The target is Protease I.

Target sequence: MGGIVLKALILSADNFEDQELFYPFNRLKEEGIIVKVASLKQGIITGEYGYSINVDMTFNEVDPKDFDILILPGGKAPEKVRLEEKALEIARHFFRENKLVGAICHGGQTLISAGVIEGRKATCYIGIRDDMKCAGVLYEDKEVVVDGNLITSRHPRDLYAFGRELVKKIHKLL

Starting minibinder sequence: GDEDLSEEEAREAWAAFYDRMYAALDKTDDKETQKAIMDIAFEVMALSFTMPRRAVRELTAALREIEREVRRQ

This is the structural model for those sequences.
Amino acid sequence: MGGIVLKALILSADNFEDQELFYPFNRLKEEGIIVKVASLKQGIITGEYGYSINVDMTFNEVDPKDFDILILPGGKAPEKVRLEEKALEIARHFFRENKLVGAICHGGQTLISAGVIEGRKATCYIGIRDDMKCAGVLYEDKEVVVDGNLITSRHPRDLYAFGRELVKKIHKLL
Amino acid sequence: GDEDLSEEEAREAWAAFYDRMYAALDKTDDKETQKAIMDIAFEVMALSFTMPRRAVRELTAALREIEREVRRQ
Repeated sequence: MGGIVLKALILSADNFEDQELFYPFNRLKEEGIIVKVASLKQGIITGEYGYSINVDMTFNEVDPKDFDILILPGGKAPEKVRLEEKALEIARHFFRENKLVGAICHGGQTLISAGVIEGRKATCYIGIRDDMKCAGVLYEDKEVVVDGNLITSRHPRDLYAFGRELVKKIHKLL
Repeated sequence: GDEDLSEEEAREAWAAFYDRMYAALDKTDDKETQKAIMDIAFEVMALSFTMPRRAVRELTAALREIEREVRRQ
């Protein structure tokens, strides 16, 4: 109960969607959660609209056992993240251990590549709907879909609902 | 007026703001204008963590100013 500090990991890369990364980053910090950003290389990553964030660790430096929450923002970044085997192994760990995962917009692309999304209820950006369905997702067109450990949303207009459901799950972990 | 918003009304106001903000972003290729729009969206984000629900309606006024700026492009 008291004294436990949850840790969240964001997997992203250059050309992330600026609101989809920073909203959950800041929302989780407001809950007292330690939030780390992982990417392909050390340095900074910059969003589609010019907002930058420091990379805390490369994917290779991540030990997924150290984290309680995984966040997968969208934009064009998932096209790069999904190609990194270490990023896919991190996602597989979270699903194997039934740990909380939030994905928004194109973020589901990484879950497709990790092979963890078949049979799950989820939503996504409309432009990857058919890809999700072909991967075996039980697609729902809703602002947020909660399926056990998996919370998904479509795009920035859904961030309020996405954040609400994340916080609900987090409060059950405390 | 400035009545308190229900949770549902706050969620809808948020969704409407983001829809209009991204619509404004789509109307311009000018990077300086896109950055200015996104800067306002980040100020909205910061306020949303501490604002009363009714203050969300003030977001629409800020967005209208962005839309006027875009139209002048």

Every structure and outcome here was computed rather than measured, by comparing predicted models of the complex.

The first variant put A15D into the starting binder, and the predicted verdict was a loss. In the binder's first helix, Ala15 had rested against the target's Arg157. Asp15 formed a salt bridge and a backbone hydrogen bond with that arginine, but the binder's Asp19 stopped packing against it. The two carboxylates may have competed for one partner.

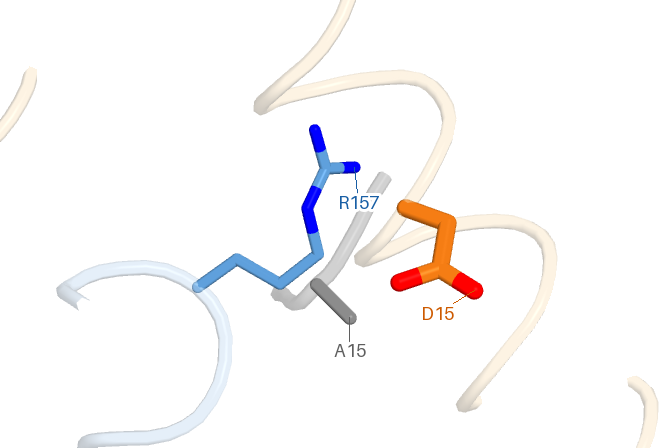
A15D beside the target's Arg157, with the old side chain in gray, the new one in orange and the target in blue. The close-ups each come from a single predicted structure, whose polar contacts are dashed; the text follows the consensus of the predictions, so the two can differ.

With S6T and M45E, predicted binding moved sharply upward, and this became the best design so far. Binder position 6, in a loop, had no stable contact before or after. In the second helix, Met45 had lain against the target's Phe22 and Tyr23. Glu45 kept Tyr23, hydrogen-bonded to the target's Asn26 and formed a salt bridge with its Arg27. These polar partners make M45E the likelier cause, though neither mutation was tested alone.

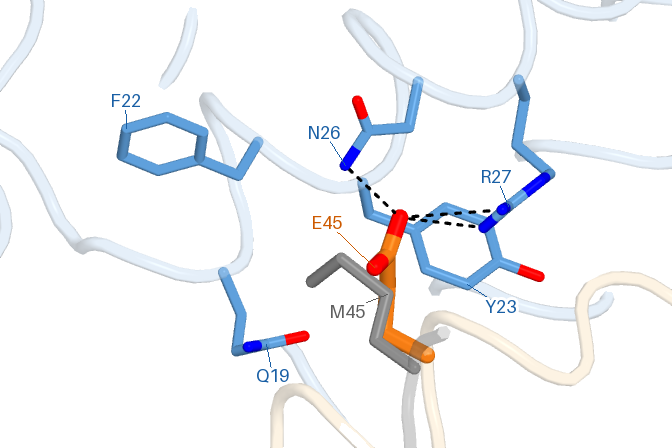
M45E among the target's Gln19, Phe22, Tyr23, Asn26 and Arg27.

R11V was predicted to underperform the best design so far by a wide margin. Arg11, in the binder's first helix, had reached the target's Tyr160 and Ala161, whereas valine touched only Tyr160. A short, branched side chain probably covers this surface less well, and valine also suits a helix less than arginine does.

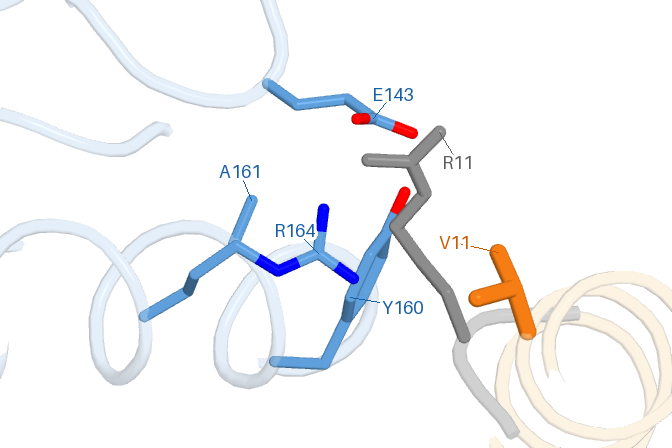
R11V with the target's Glu143, Tyr160, Ala161 and Arg164.

S48G, placed in the second helix, left modelled binding about where it was and was not kept. The binder's Ser48 had hydrogen-bonded to the target's Arg27 and Glu30, while glycine only grazed the target's Arg27 and Tyr160. The serine's hydrogen bonds therefore appeared dispensable.

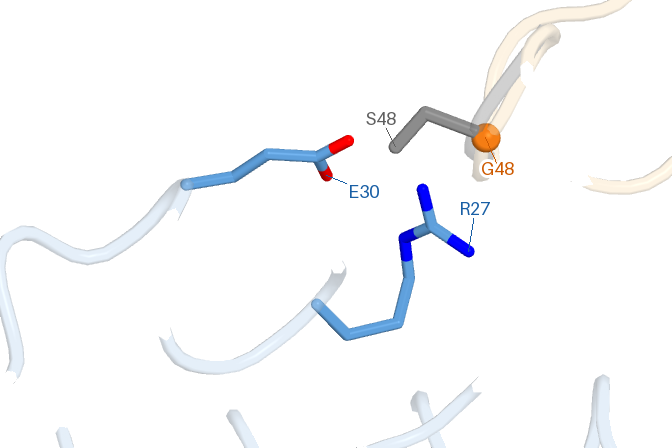
S48G beside the target's Arg27 and Glu30.

D19L pushed predicted binding steeply downward. Asp19, in the binder's first helix, had packed against the target's Arg157 and formed a salt bridge with it. Leucine, similar in shape but uncharged, hardly met the arginine, which suggests that the charge pair held this part of the interface together.

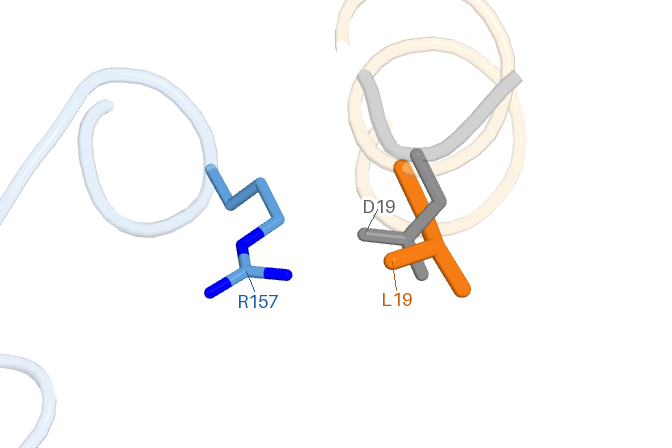
D19L beside the target's Arg157.

For E7R with L25A, both in the first helix, the computed verdict was a large loss. The binder's Glu7 had formed a salt bridge with the target's Arg164, and Leu25 had leaned on the target's Tyr49. This variant could not be placed reliably on the target, so its new contacts are unknown. Charge repulsion and lost hydrophobic packing are both plausible causes.

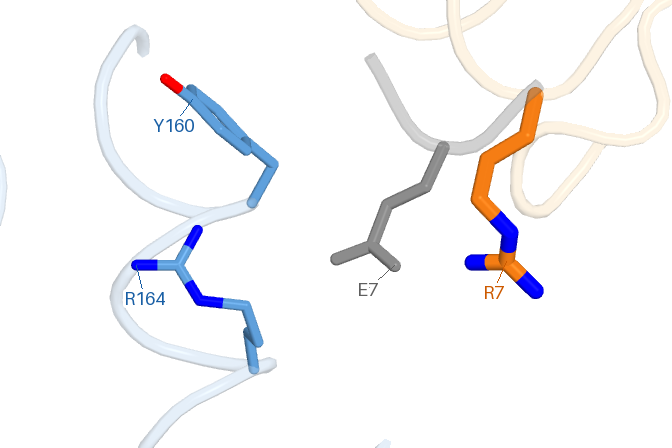
E7R with the target's Tyr160 and Arg164.

With E7S and F49V, expected binding went down. Ser7 gave up the salt bridge to the target's Arg164. Phe49, in the binder's second helix, had spread across the target's Arg27, Tyr160, Gly163, Arg164 and Val167, but valine met only its Glu30. The binder's Trp14 also lost contacts. Either smaller side chain could have loosened this end of the interface.

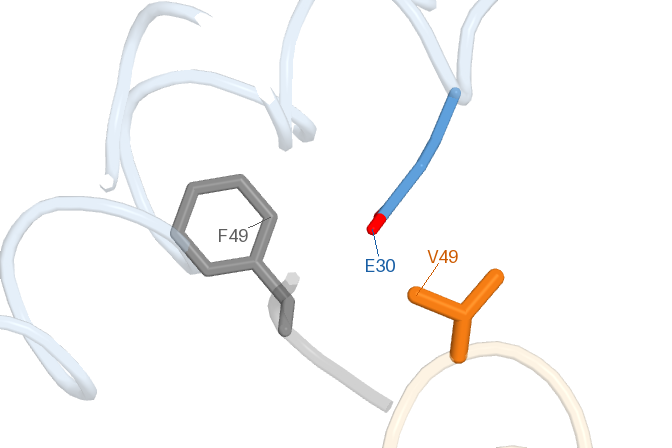
F49V near the target's Glu30, with the old binder laid onto the new pose.

The pair E7Q and D19E was predicted to fall far short of the best design so far. Neutral Gln7 lost the salt bridge to the target's Arg164 and found no lasting partner, while Glu19 kept the one to the target's Arg157. The cost may have come from the missing charge at position 7, the extra length at position 19, or both.

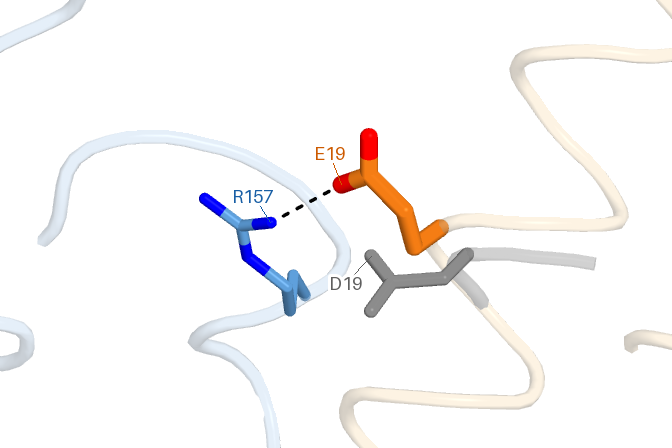
D19E beside the target's Arg157.

Combining W14Q with D19E shifted modelled binding very unfavorably. Trp14, in the binder's first helix, had nestled against the target's Tyr23, Arg157, Leu159 and Tyr160 and hydrogen-bonded to the backbone of its Pro156. Gln14 held none of these, while Glu19 again paired with Arg157. Losing the large ring is a likely cause, but this variant could not separate the two mutations.

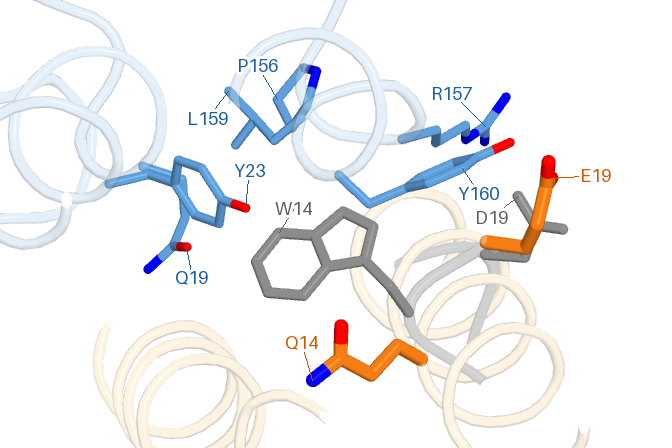
W14Q and D19E among the target's Gln19, Tyr23, Pro156, Arg157, Leu159 and Tyr160.

F49P drove predicted binding far lower. Proline kept a backbone hydrogen bond to the target's Tyr160 but lost all the packing that the phenyl ring had provided. It also lacks the amide hydrogen that helices rely on, so it may have distorted the binder's second helix as well.

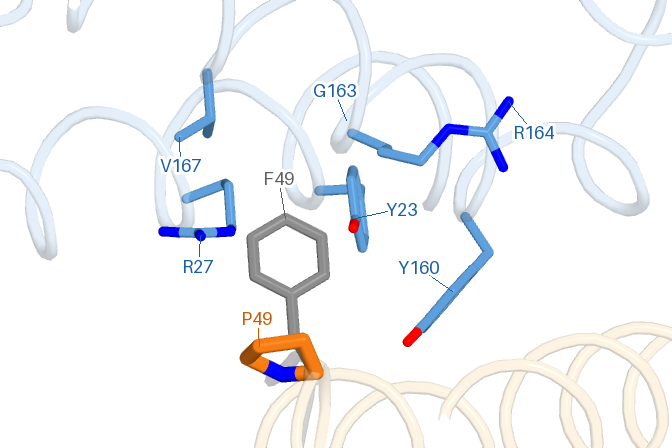
F49P among the target's Tyr23, Arg27, Tyr160, Gly163, Arg164 and Val167.

For K35I with S48A, both in the second helix, the prediction was a heavy loss. Lys35 had only brushed the target's Tyr51, and isoleucine did little more, skimming the target's Tyr49 too. Ala48 lost the hydrogen bonds to the target's Arg27 and Glu30, but glycine had shed those harmlessly, so the local contacts do not explain the result. Farther away, the binder's Glu7 parted from the target's Arg164.

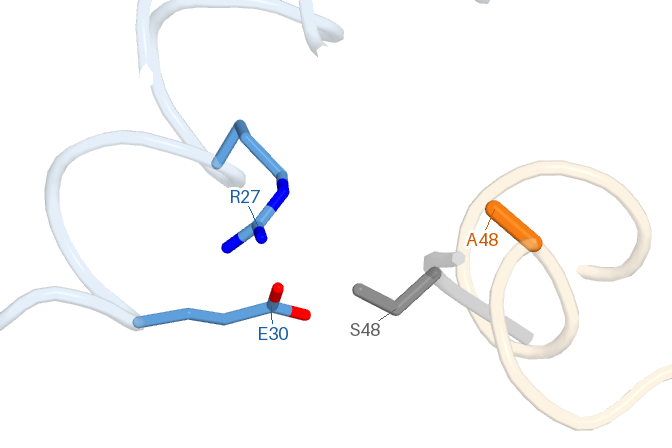
S48A beside the target's Arg27 and Glu30.

With S48D alone, computed binding fell sharply. Asp48 traded the serine's hydrogen bonds for a salt bridge with the target's Arg27 and a hydrogen bond to its Tyr23. Meanwhile the binder's Glu7 and Ala10 lost their hold on the target's Arg164 and Tyr160, respectively. The new charge pair may have come at the expense of the first helix's fit.

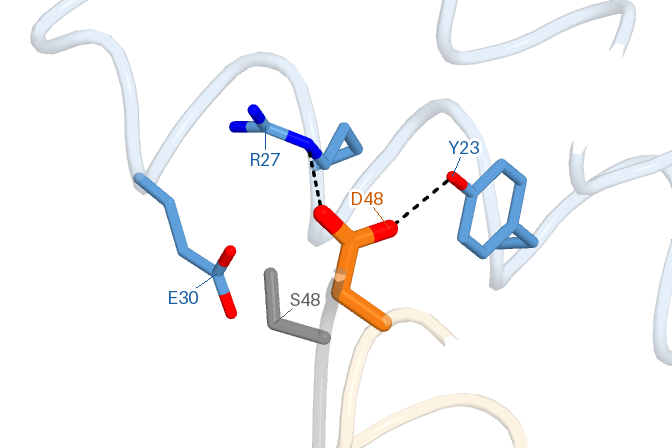
S48D with the target's Tyr23, Arg27 and Glu30.

W14L trailed the best design so far by a long way in predicted binding. Leucine made no persistent contact where tryptophan had spanned the target's Tyr23, Arg157, Leu159 and Tyr160. Hydrophobicity alone seemed insufficient, probably because leucine has neither the indole's breadth nor its NH for bonding to the target's backbone at Pro156.

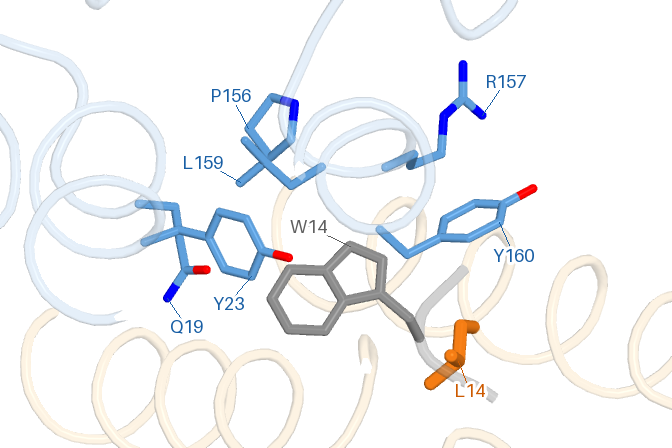
W14L among the target's Gln19, Tyr23, Pro156, Arg157, Leu159 and Tyr160.

F42A, placed in the second helix, caused a large unfavorable shift in modelled binding. The binder's Phe42 had sat against the target's Gln19, Phe22 and Tyr51, whereas alanine scarcely reached Tyr51. Removing the ring probably left a gap on this largely aromatic patch, and the binder's nearby Glu45 lost contacts too.

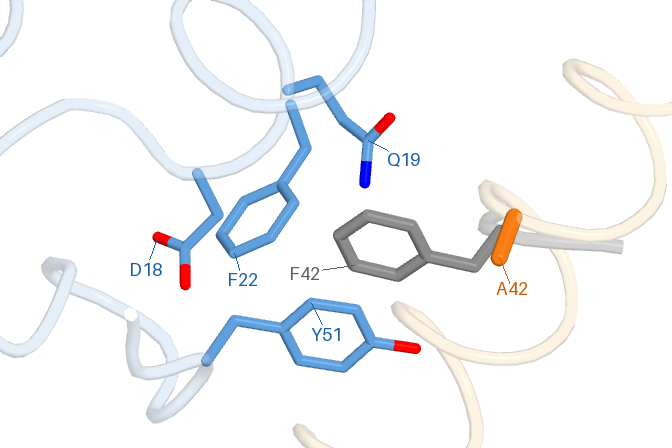
F42A among the target's Asp18, Gln19, Phe22 and Tyr51.

D39F together with S48D moved predicted binding essentially nowhere, and neither was kept. In the binder's second helix, Asp39 had hydrogen-bonded to the target's Tyr51, which Phe39 touched only lightly. Asp48 again engaged the target's Tyr23 and Arg27. Since S48D alone had been very costly, D39F apparently compensated. Its own contacts do not show how, though the binder's Tyr22 gained a hydrogen bond to the target's Gln19.

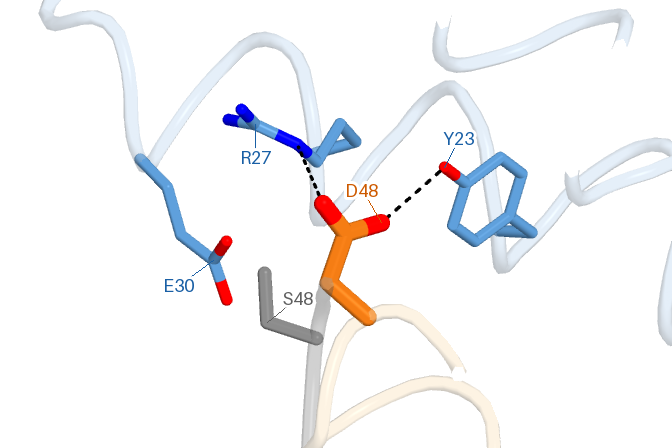
S48D beside the target's Tyr23, Arg27 and Glu30.

For A10Y, the predicted verdict was a gain, and it joined S6T and M45E in the best design so far. Both alanine and tyrosine at this first-helix position lay against the target's Tyr160, but the ring probably offered a broader surface. Elsewhere, the binder's Met21 met the target's Gln19, and the binder's Lys31 hydrogen-bonded to the target's backbone at Glu48. The binder's Trp14 lost contacts, so the benefit may reflect a wider resettling.

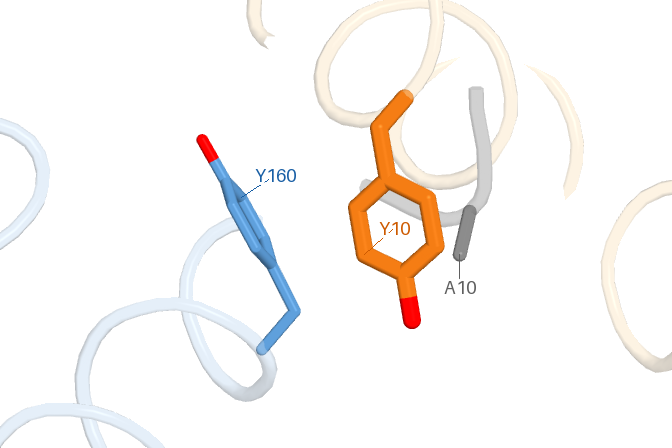
A10Y beside the target's Tyr160.

Y18F was predicted to greatly underperform that updated design. In the binder's first helix, Phe18 packed against the target's Gln19, Pro156 and Arg157 just as Tyr18 had, but it could not hydrogen-bond to Gln19. Because the two residues differ only by a hydroxyl, that bond is the likeliest explanation.

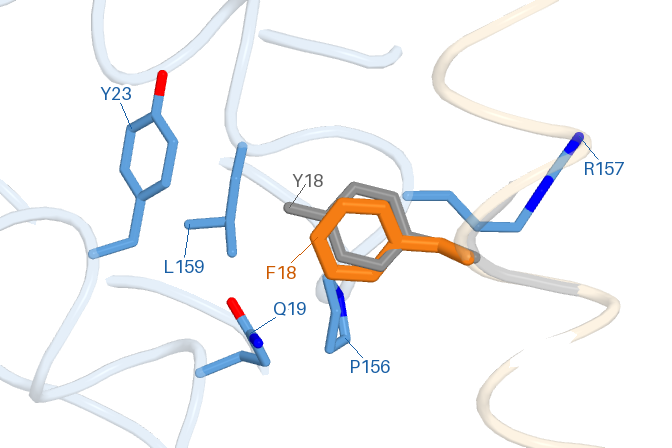
Y18F among the target's Gln19, Tyr23, Pro156, Arg157 and Leu159.

The best design overall carried S6T, A10Y and M45E. It had a confidently modelled interface and was predicted to bind far better than the starting design.

Final sequence: GDEDLTEEEYREAWAAFYDRMYAALDKTDDKETQKAIMDIAFEVEALSFTMPRRAVRELTAALREIEREVRRQ

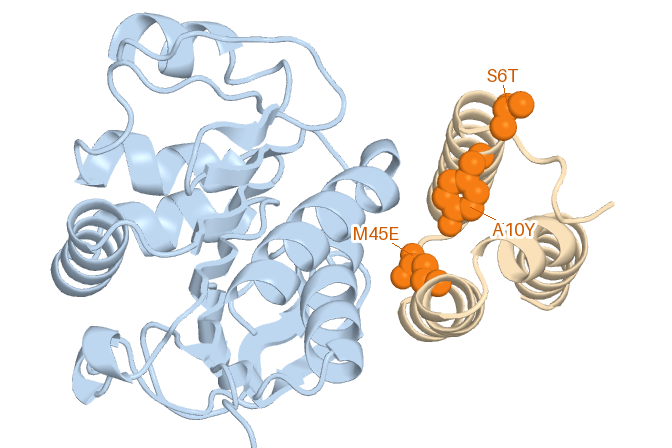
The whole final complex, with the target in pale blue, the binder in pale orange and the side chains changed by S6T, A10Y and M45E as orange spheres.

On the binder's first helix, the predictions favored tyrosine at position 18 to hydrogen-bond with the target's Gln19, and aspartate at 19 to pair with its Arg157. Against the target's Tyr160, they favored tyrosine at 10 and the long arginine at 11. Tryptophan at 14 mattered before A10Y, and glutamate at 7 may have too, although it was never mutated alone. Neither was among the final design's steady contacts.

On the second helix, the predictions favored phenylalanine at 42 for the target's Phe22 and Tyr51, with phenylalanine at 49 and probably glutamate at 45 along the helix bearing the target's Tyr23. The partners of those last two shifted between models: Glu45 ended up hydrogen-bonded to the target's Gln19, and Phe49 lay across its Tyr23, Asn26, Arg27 and Glu30. The predictions disfavored shrinking the binder's aromatic side chains, removing the Tyr18 hydroxyl, putting proline at 49, and adding aspartate on its own at 15 or 48, even though it made a new salt bridge in both places.